# Fitting a nanobody to a bacterial YcfA-like protein

A lysine stands on a loop just past a short helix of the target, a bacterial YcfA-like protein, and puts a positive charge beside an otherwise nonpolar patch. Two helices and both ends of the chain make up the rest of the site. The binder is a 122-residue nanobody. Nobody has measured binding here, and every structure and effect described comes from a computer prediction.

Target: MTKIDKLIARLLAKPKDLTFDELVAIFKSFGFEVGNKGKTSGSRVEFYSEELDISFYTHKPHPSSIVKSYVIKEVIVFLKEKELL

Starting nanobody: QVQLVESGGGLVQAGGSLRLSCAASGSLSEIILMGWYRQAPGKQRELVAVITSNGRRFYADSVEGRSTISSDNAKNTVYLQLSSLKPEDTAVYYCNADATDPNGRGELYDYWGQGTQVTVSS

Predicted structure:
Amino acid sequence: MTKIDKLIARLLAKPKDLTFDELVAIFKSFGFEVGNKGKTSGSRVEFYSEELDISFYTHKPHPSSIVKSYVIKEVIVFLKEKELL
Amino acid sequence: QVQLVESGGGLVQAGGSLRLSCAASGSLSEIILMGWYRQAPGKQRELVAVITSNGRRFYADSVEGRSTISSDNAKNTVYLQLSSLKPEDTAVYYCNADATDPNGRGELYDYWGQGTQVTVSS
């Protein structure tokens, strides 16, 4: 398996220590771009796929870099609903 | 609700092979992915292999090249073929399924079998 396949496997195991950078790498592997939206959205993040014209919205985890469990579950459901899993 | 039943565990000599099966029943239309985890004595449960609904397969480093996950969607069954077994592979192997609750749209639930023991003797 590739390095990114190992990251996806980590996501699917619903880890307690997935970092936001790992989440970004996972979304990029599915063809998403990452950016902030809005004037005061320092923590708000959009993962956008131009090819599919779909978005996933979340916030950077704070104060740690660790993605919360509910976000991991939402990402898994989102990827399945968009037929990327 | 989803029910999972594992089979195929047992005692095998190092270098041997086993095939584990997991049959799923119940509300199967909402299953997103199925997989295998294992737990050795004194260790946390760890991922072994996962297969997604679109057929992508993922393996832990410890079993990569020695394991194959596959599915038979007609039978709602997932298989784990283990080969070149080592004493370190000794564990209880659990089938897992992640599914959305038909009554709770968008929520992800995981379901677990009761486990099947794999023992690899040297």

Numbering runs sequentially along each chain and follows no antibody scheme. At the start, binder D98 forms a salt bridge with that lysine, target K14. Binder F58 lies across the target's first helix, while binder I32 and L108 rest on the helix carrying target V77. Each step makes one replacement in the baseline, the best design so far, and is judged against it.

## CDR2 and the target's N-terminus

Y59M is expected to hurt. The binder's tyrosine rests against target M1, whereas methionine only grazes it. A flexible chain may be a poor substitute for a broad, rigid ring.

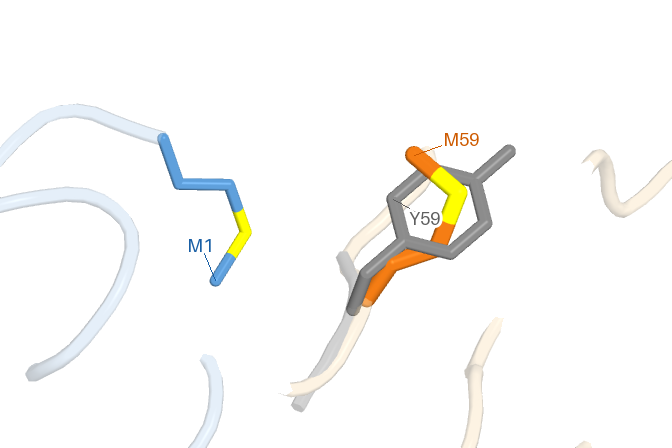
Y59M beside target M1, with the old side chain gray, the new one orange and target residues blue. Throughout, dashed lines are the polar contacts of just the one model drawn; the text counts only contacts that most of the models share.

Y59V is also expected to hurt. The short, branched valine hardly reaches target M1, and farther away binder S53 loses its contact with target K80. Being hydrophobic is apparently not enough at this position.

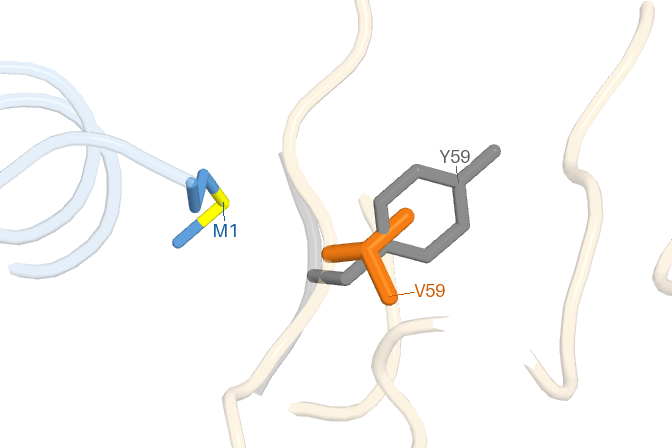
Y59V shown with target M1.

## CDR1 near target K80

With I31D, the change is expected to hurt. The binder's isoleucine only brushes target K80. Aspartate brings a hydrogen bond to that lysine, but through its backbone, with no salt bridge. Meanwhile binder I32 and S53 both lose their packing against K80, which may outweigh the new bond.

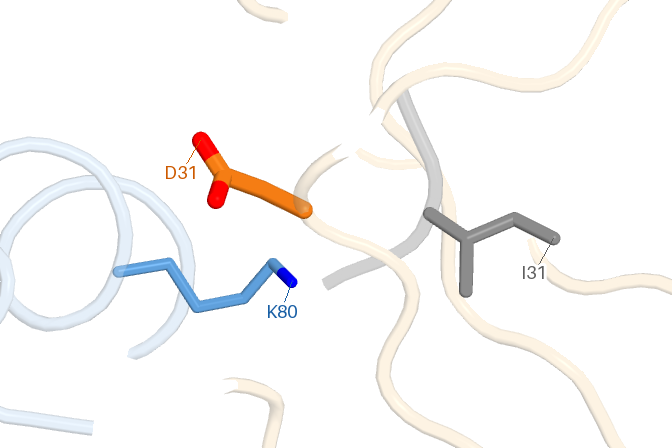
I31D and target K80, with the old binder laid onto the new pose.

## CDR3 between target K14 and the second helix

D98E is expected to hurt badly. The binder's aspartate pairs with target K14, but with glutamate the complex can no longer be placed reliably. The charge is the same and the chain is only one carbon longer, which suggests a tight limit on length, though there are no dependable new contacts to inspect.

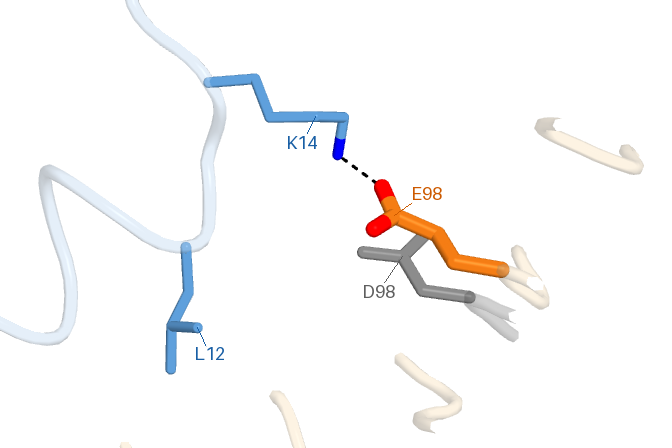
D98E with target L12 and K14.

G106T is expected to make little difference, so glycine stays. Both residues merely skim target V77. Binder L33 gains a contact with target L12, with no evident benefit. The position seems to have room for a side chain, but threonine finds little to do there.

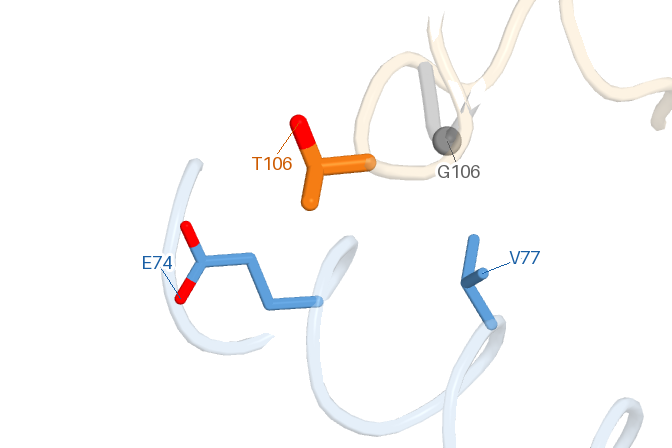
G106T near target E74 and V77.

The replacement D110R is expected to hurt. The binder's aspartate makes only marginal contact with target K14. Arginine lies against that lysine and hydrogen-bonds to the backbone of target L12, and binder L33 also settles on L12. However, two positive charges now sit close together, and their repulsion plausibly cancels those gains.

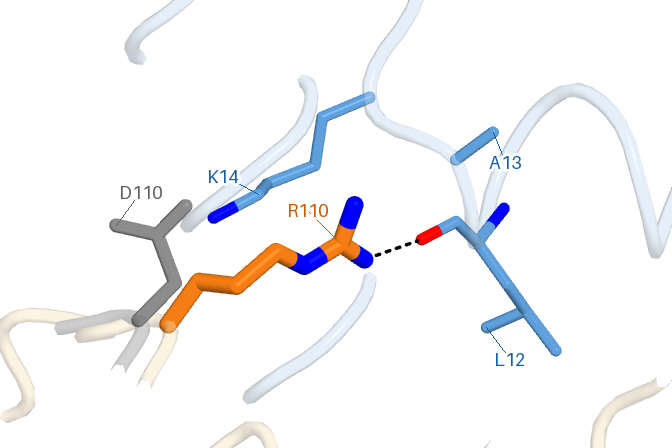
D110R with target L12, A13 and K14.

For L108F, the forecast is that it hurts. The binder's leucine nestles against target K73, I76 and V77. Phenylalanine keeps these partners and reaches target K14 as well, so lost contacts cannot be the explanation. A flat ring may simply fit this surface less well.

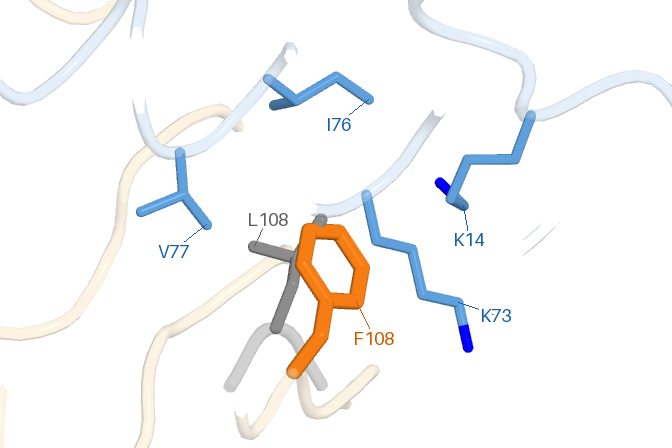
L108F among target K14, K73, I76 and V77.

G106K is expected to help, and it joins the baseline. Where glycine only skims target V77, the binder's new lysine lightly touches both V77 and target E81. No salt bridge appears at this step, but a positive charge near that glutamate is a reasonable explanation, especially as neutral threonine changes little.

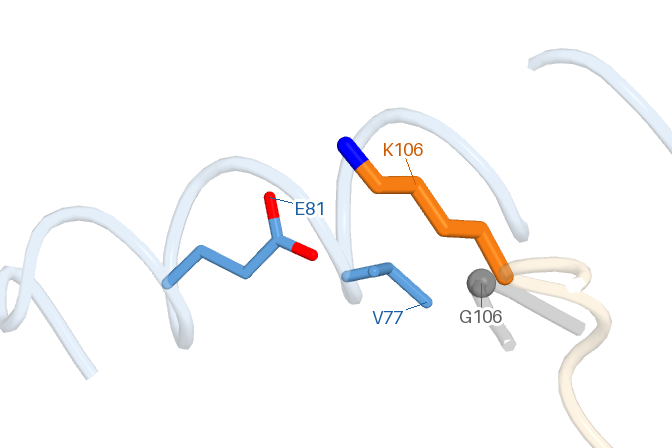
G106K near target V77 and E81.

## CDR1 on the second helix

On the baseline carrying G106K, I32T is expected to hurt a great deal. The binder's isoleucine here covers target I76 and K80, while threonine retains only K80. Binder S53 also slips off K80, although binder L33 gains target L12. Threonine is branched like isoleucine but smaller and more polar, so this spot probably needs nonpolar bulk.

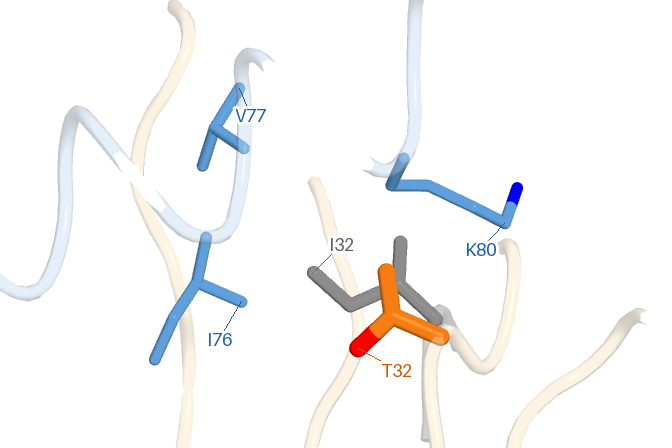
I32T with target I76, V77 and K80.

## The N-terminal edge again

Y59D is expected to hurt. In this baseline the binder's tyrosine only grazes target M1, as does the aspartate, but binder E64 loses its packing against M1. All the replacements tried here remove the ring and fare worse, so tyrosine may support the neighboring binder structure. Its own contact explains little.

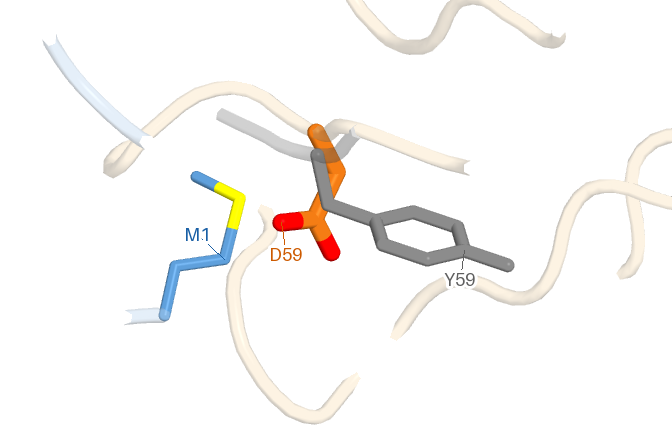
Y59D beside target M1.

## CDR3 on target K73, I76 and V77

L108G is expected to hurt severely. It removes the binder side chain that covers target K73, I76 and V77, and the modelled pose becomes too uncertain to read. The leucine seems to be an anchor, although glycine could also loosen the loop.

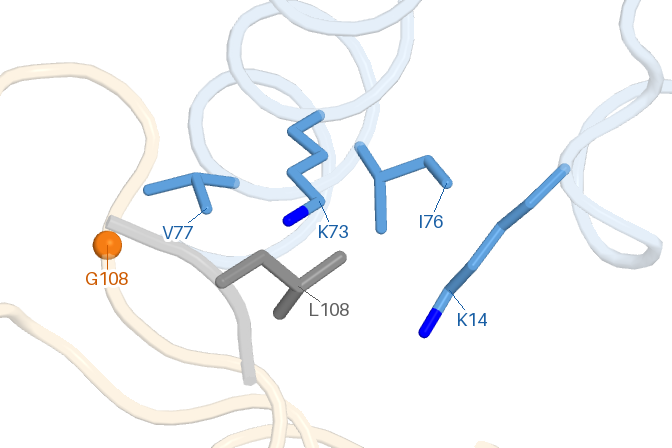
L108G with target K14, K73, I76 and V77.

L108Y, too, is expected to hurt a lot. Tyrosine hydrogen-bonds to target K14 and keeps leucine's contacts with target K73 and V77, but gives up target I76. Binder S53 loses target K80 as well. The polar bond appears to be a poor trade for a close nonpolar fit.

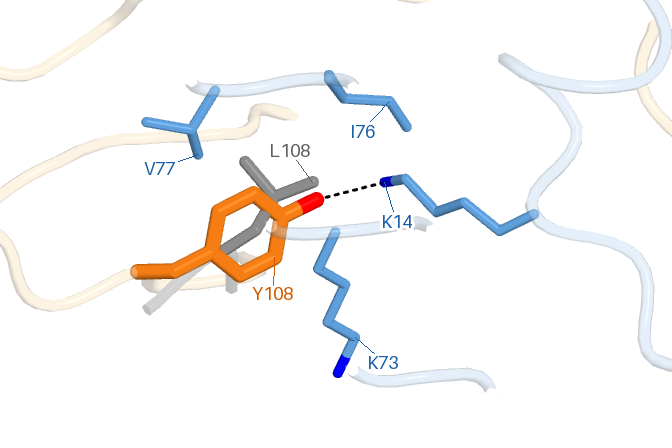
L108Y set against target K14, K73, I76 and V77.

Next comes L108I, which is expected to hurt sharply. Isoleucine meets the same target residues as leucine: K73, I76 and V77. Elsewhere, binder L33 gains target L12, and binder S53 loses its hydrogen bond to the backbone of target L85. These shifts hardly explain so large a drop. Since an isomer, two aromatic residues and glycine all do worse, leucine's particular shape probably matters.

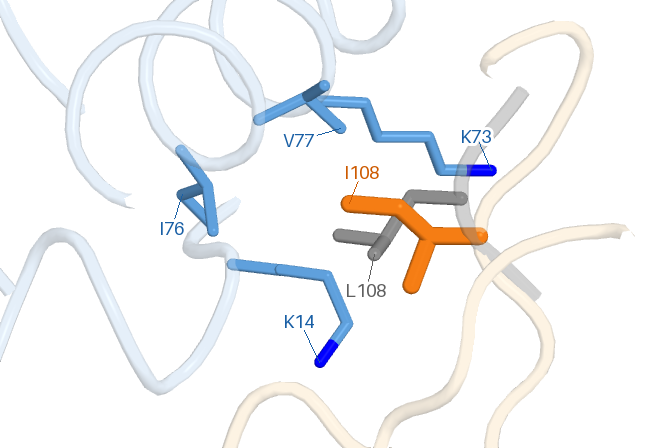
L108I alongside target K14, K73, I76 and V77.

## CDR1 near target L12

L33E is expected to hurt considerably. The binder's leucine lightly touches target L12 and I76, whereas glutamate forms a salt bridge with target K14. Binder S53 gains a hydrogen bond to target K80 but loses both its packing there and its bond to the backbone of target L85. Binder L47 also leaves target A13. The new charge pair seems to come at the cost of the wider fit.

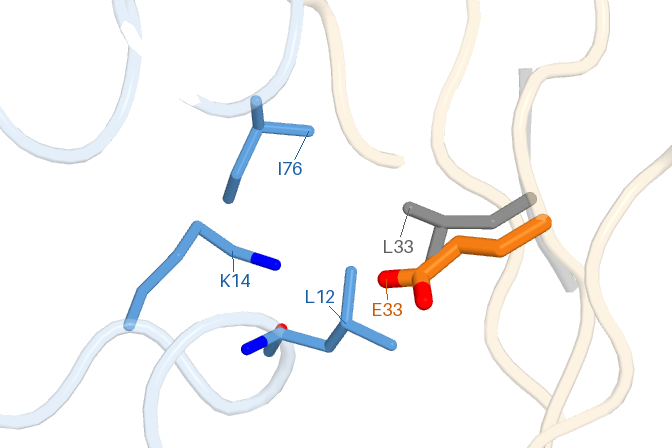
L33E with target L12, K14 and I76.

The shorter acid, L33D, is expected to hurt as well, though less. Aspartate keeps only the faint contact with target L12 and forms no salt bridge, and binder L47 again leaves target A13. Both acids suggest that a charge is unwelcome beside these nonpolar residues.

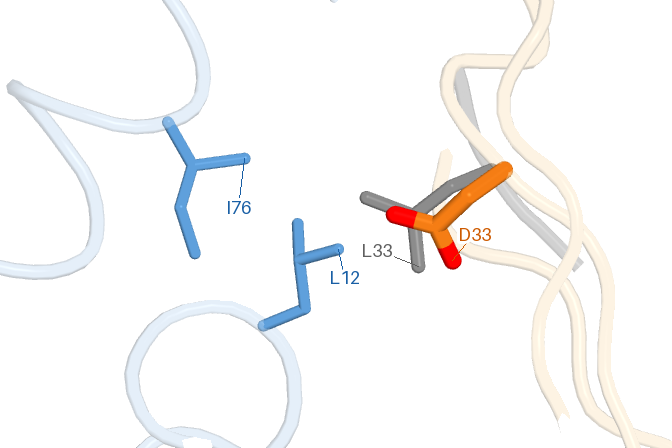
L33D near target L12 and I76.

## CDR2 near target K80

S53W is expected to hurt. The binder's serine sits against target K80 and hydrogen-bonds to the backbone of target L85, while tryptophan holds no consistent contact with the target. The large ring presumably cannot use the niche that suits a small polar residue.

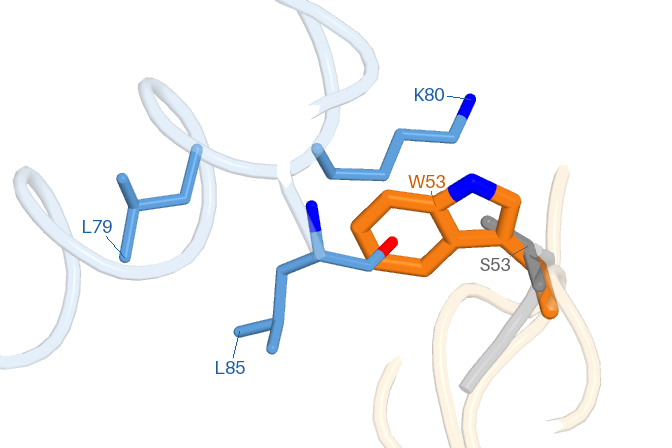
S53W with target L79, K80 and L85.

## CDR3 and target K14 and K73

At the next step, D110E is expected to help and is carried forward. In this baseline the binder's aspartate has no lasting target contact. Glutamate lies along target K14 and forms salt bridges with both K14 and target K73, and binder L33 closes on target L12. The extra carbon probably brings the charge within reach. Compare D98E, where the same lengthening is applied to an acid that already reaches its partner.

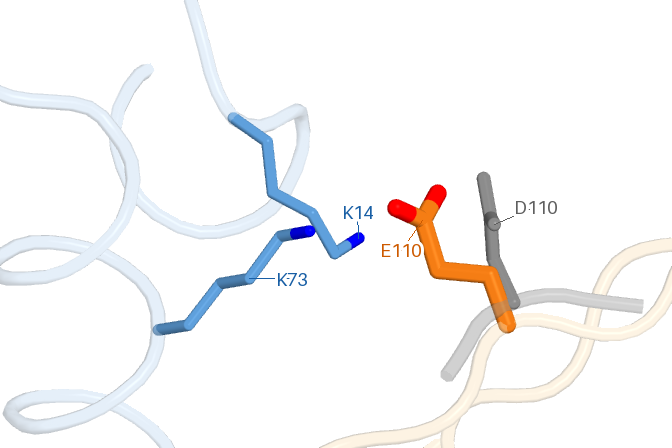
D110E with target K14 and K73.

## CDR2 at the target's C-terminus

T52Q is expected to hurt greatly. The binder's threonine rests on target L85, and with glutamine no trustworthy pose emerges. A longer polar chain may crowd this contact, but there are no reliable new contacts to confirm that.

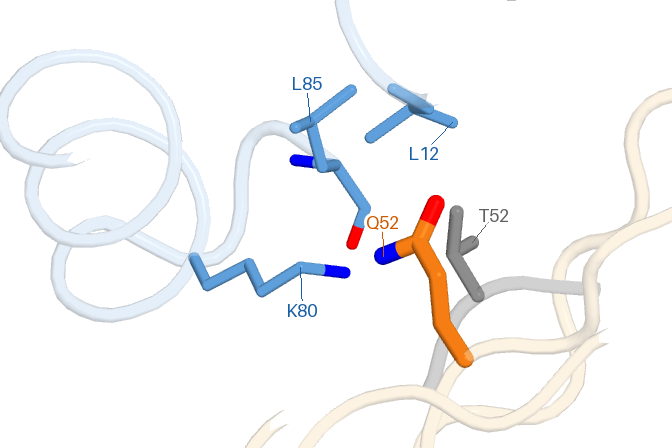
T52Q with target L12, K80 and L85.

## The resulting complex

The best design is G106K+D110E, which is expected to be a large improvement on the start.

Final nanobody: QVQLVESGGGLVQAGGSLRLSCAASGSLSEIILMGWYRQAPGKQRELVAVITSNGRRFYADSVEGRSTISSDNAKNTVYLQLSSLKPEDTAVYYCNADATDPNGRKELYEYWGQGTQVTVSS

Its interface is predicted with moderate confidence. In this model, binder K106 does form a salt bridge with target E81, and binder E30 pairs with target K80.

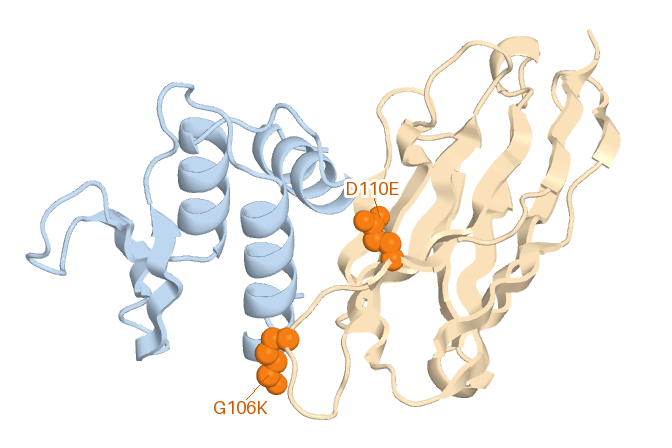
The final complex, with the target pale blue, the binder pale orange and the side chains that differ from the start as orange spheres.

## What this target wants from a binder

The predictions favor a closely fitted nonpolar center. That means leucine at binder position 108 against target K73, I76 and V77, isoleucine at 32 on the same helix, and leucine at 33 beside target L12. Binder F58, Y37 and L47 cover the first helix, although their importance is untested.

Around that center, the models prefer complementary charges of suitable length: aspartate at binder position 98 for target K14, glutamate at 110 for target K14 and K73, and lysine at 106 for target E81. The untested binder R56 and D61 pair with target D5 and K6. Near the target's C-terminus, the small binder residues T52 and S53 are favored, as is binder Y59 near its N-terminus.

The predictions argue against a positive charge at binder position 110, acids at 31 or 33, larger side chains at 52 or 53, and any of the tested substitutes for L108. They also caution against prizing a new hydrogen bond or salt bridge that displaces existing packing.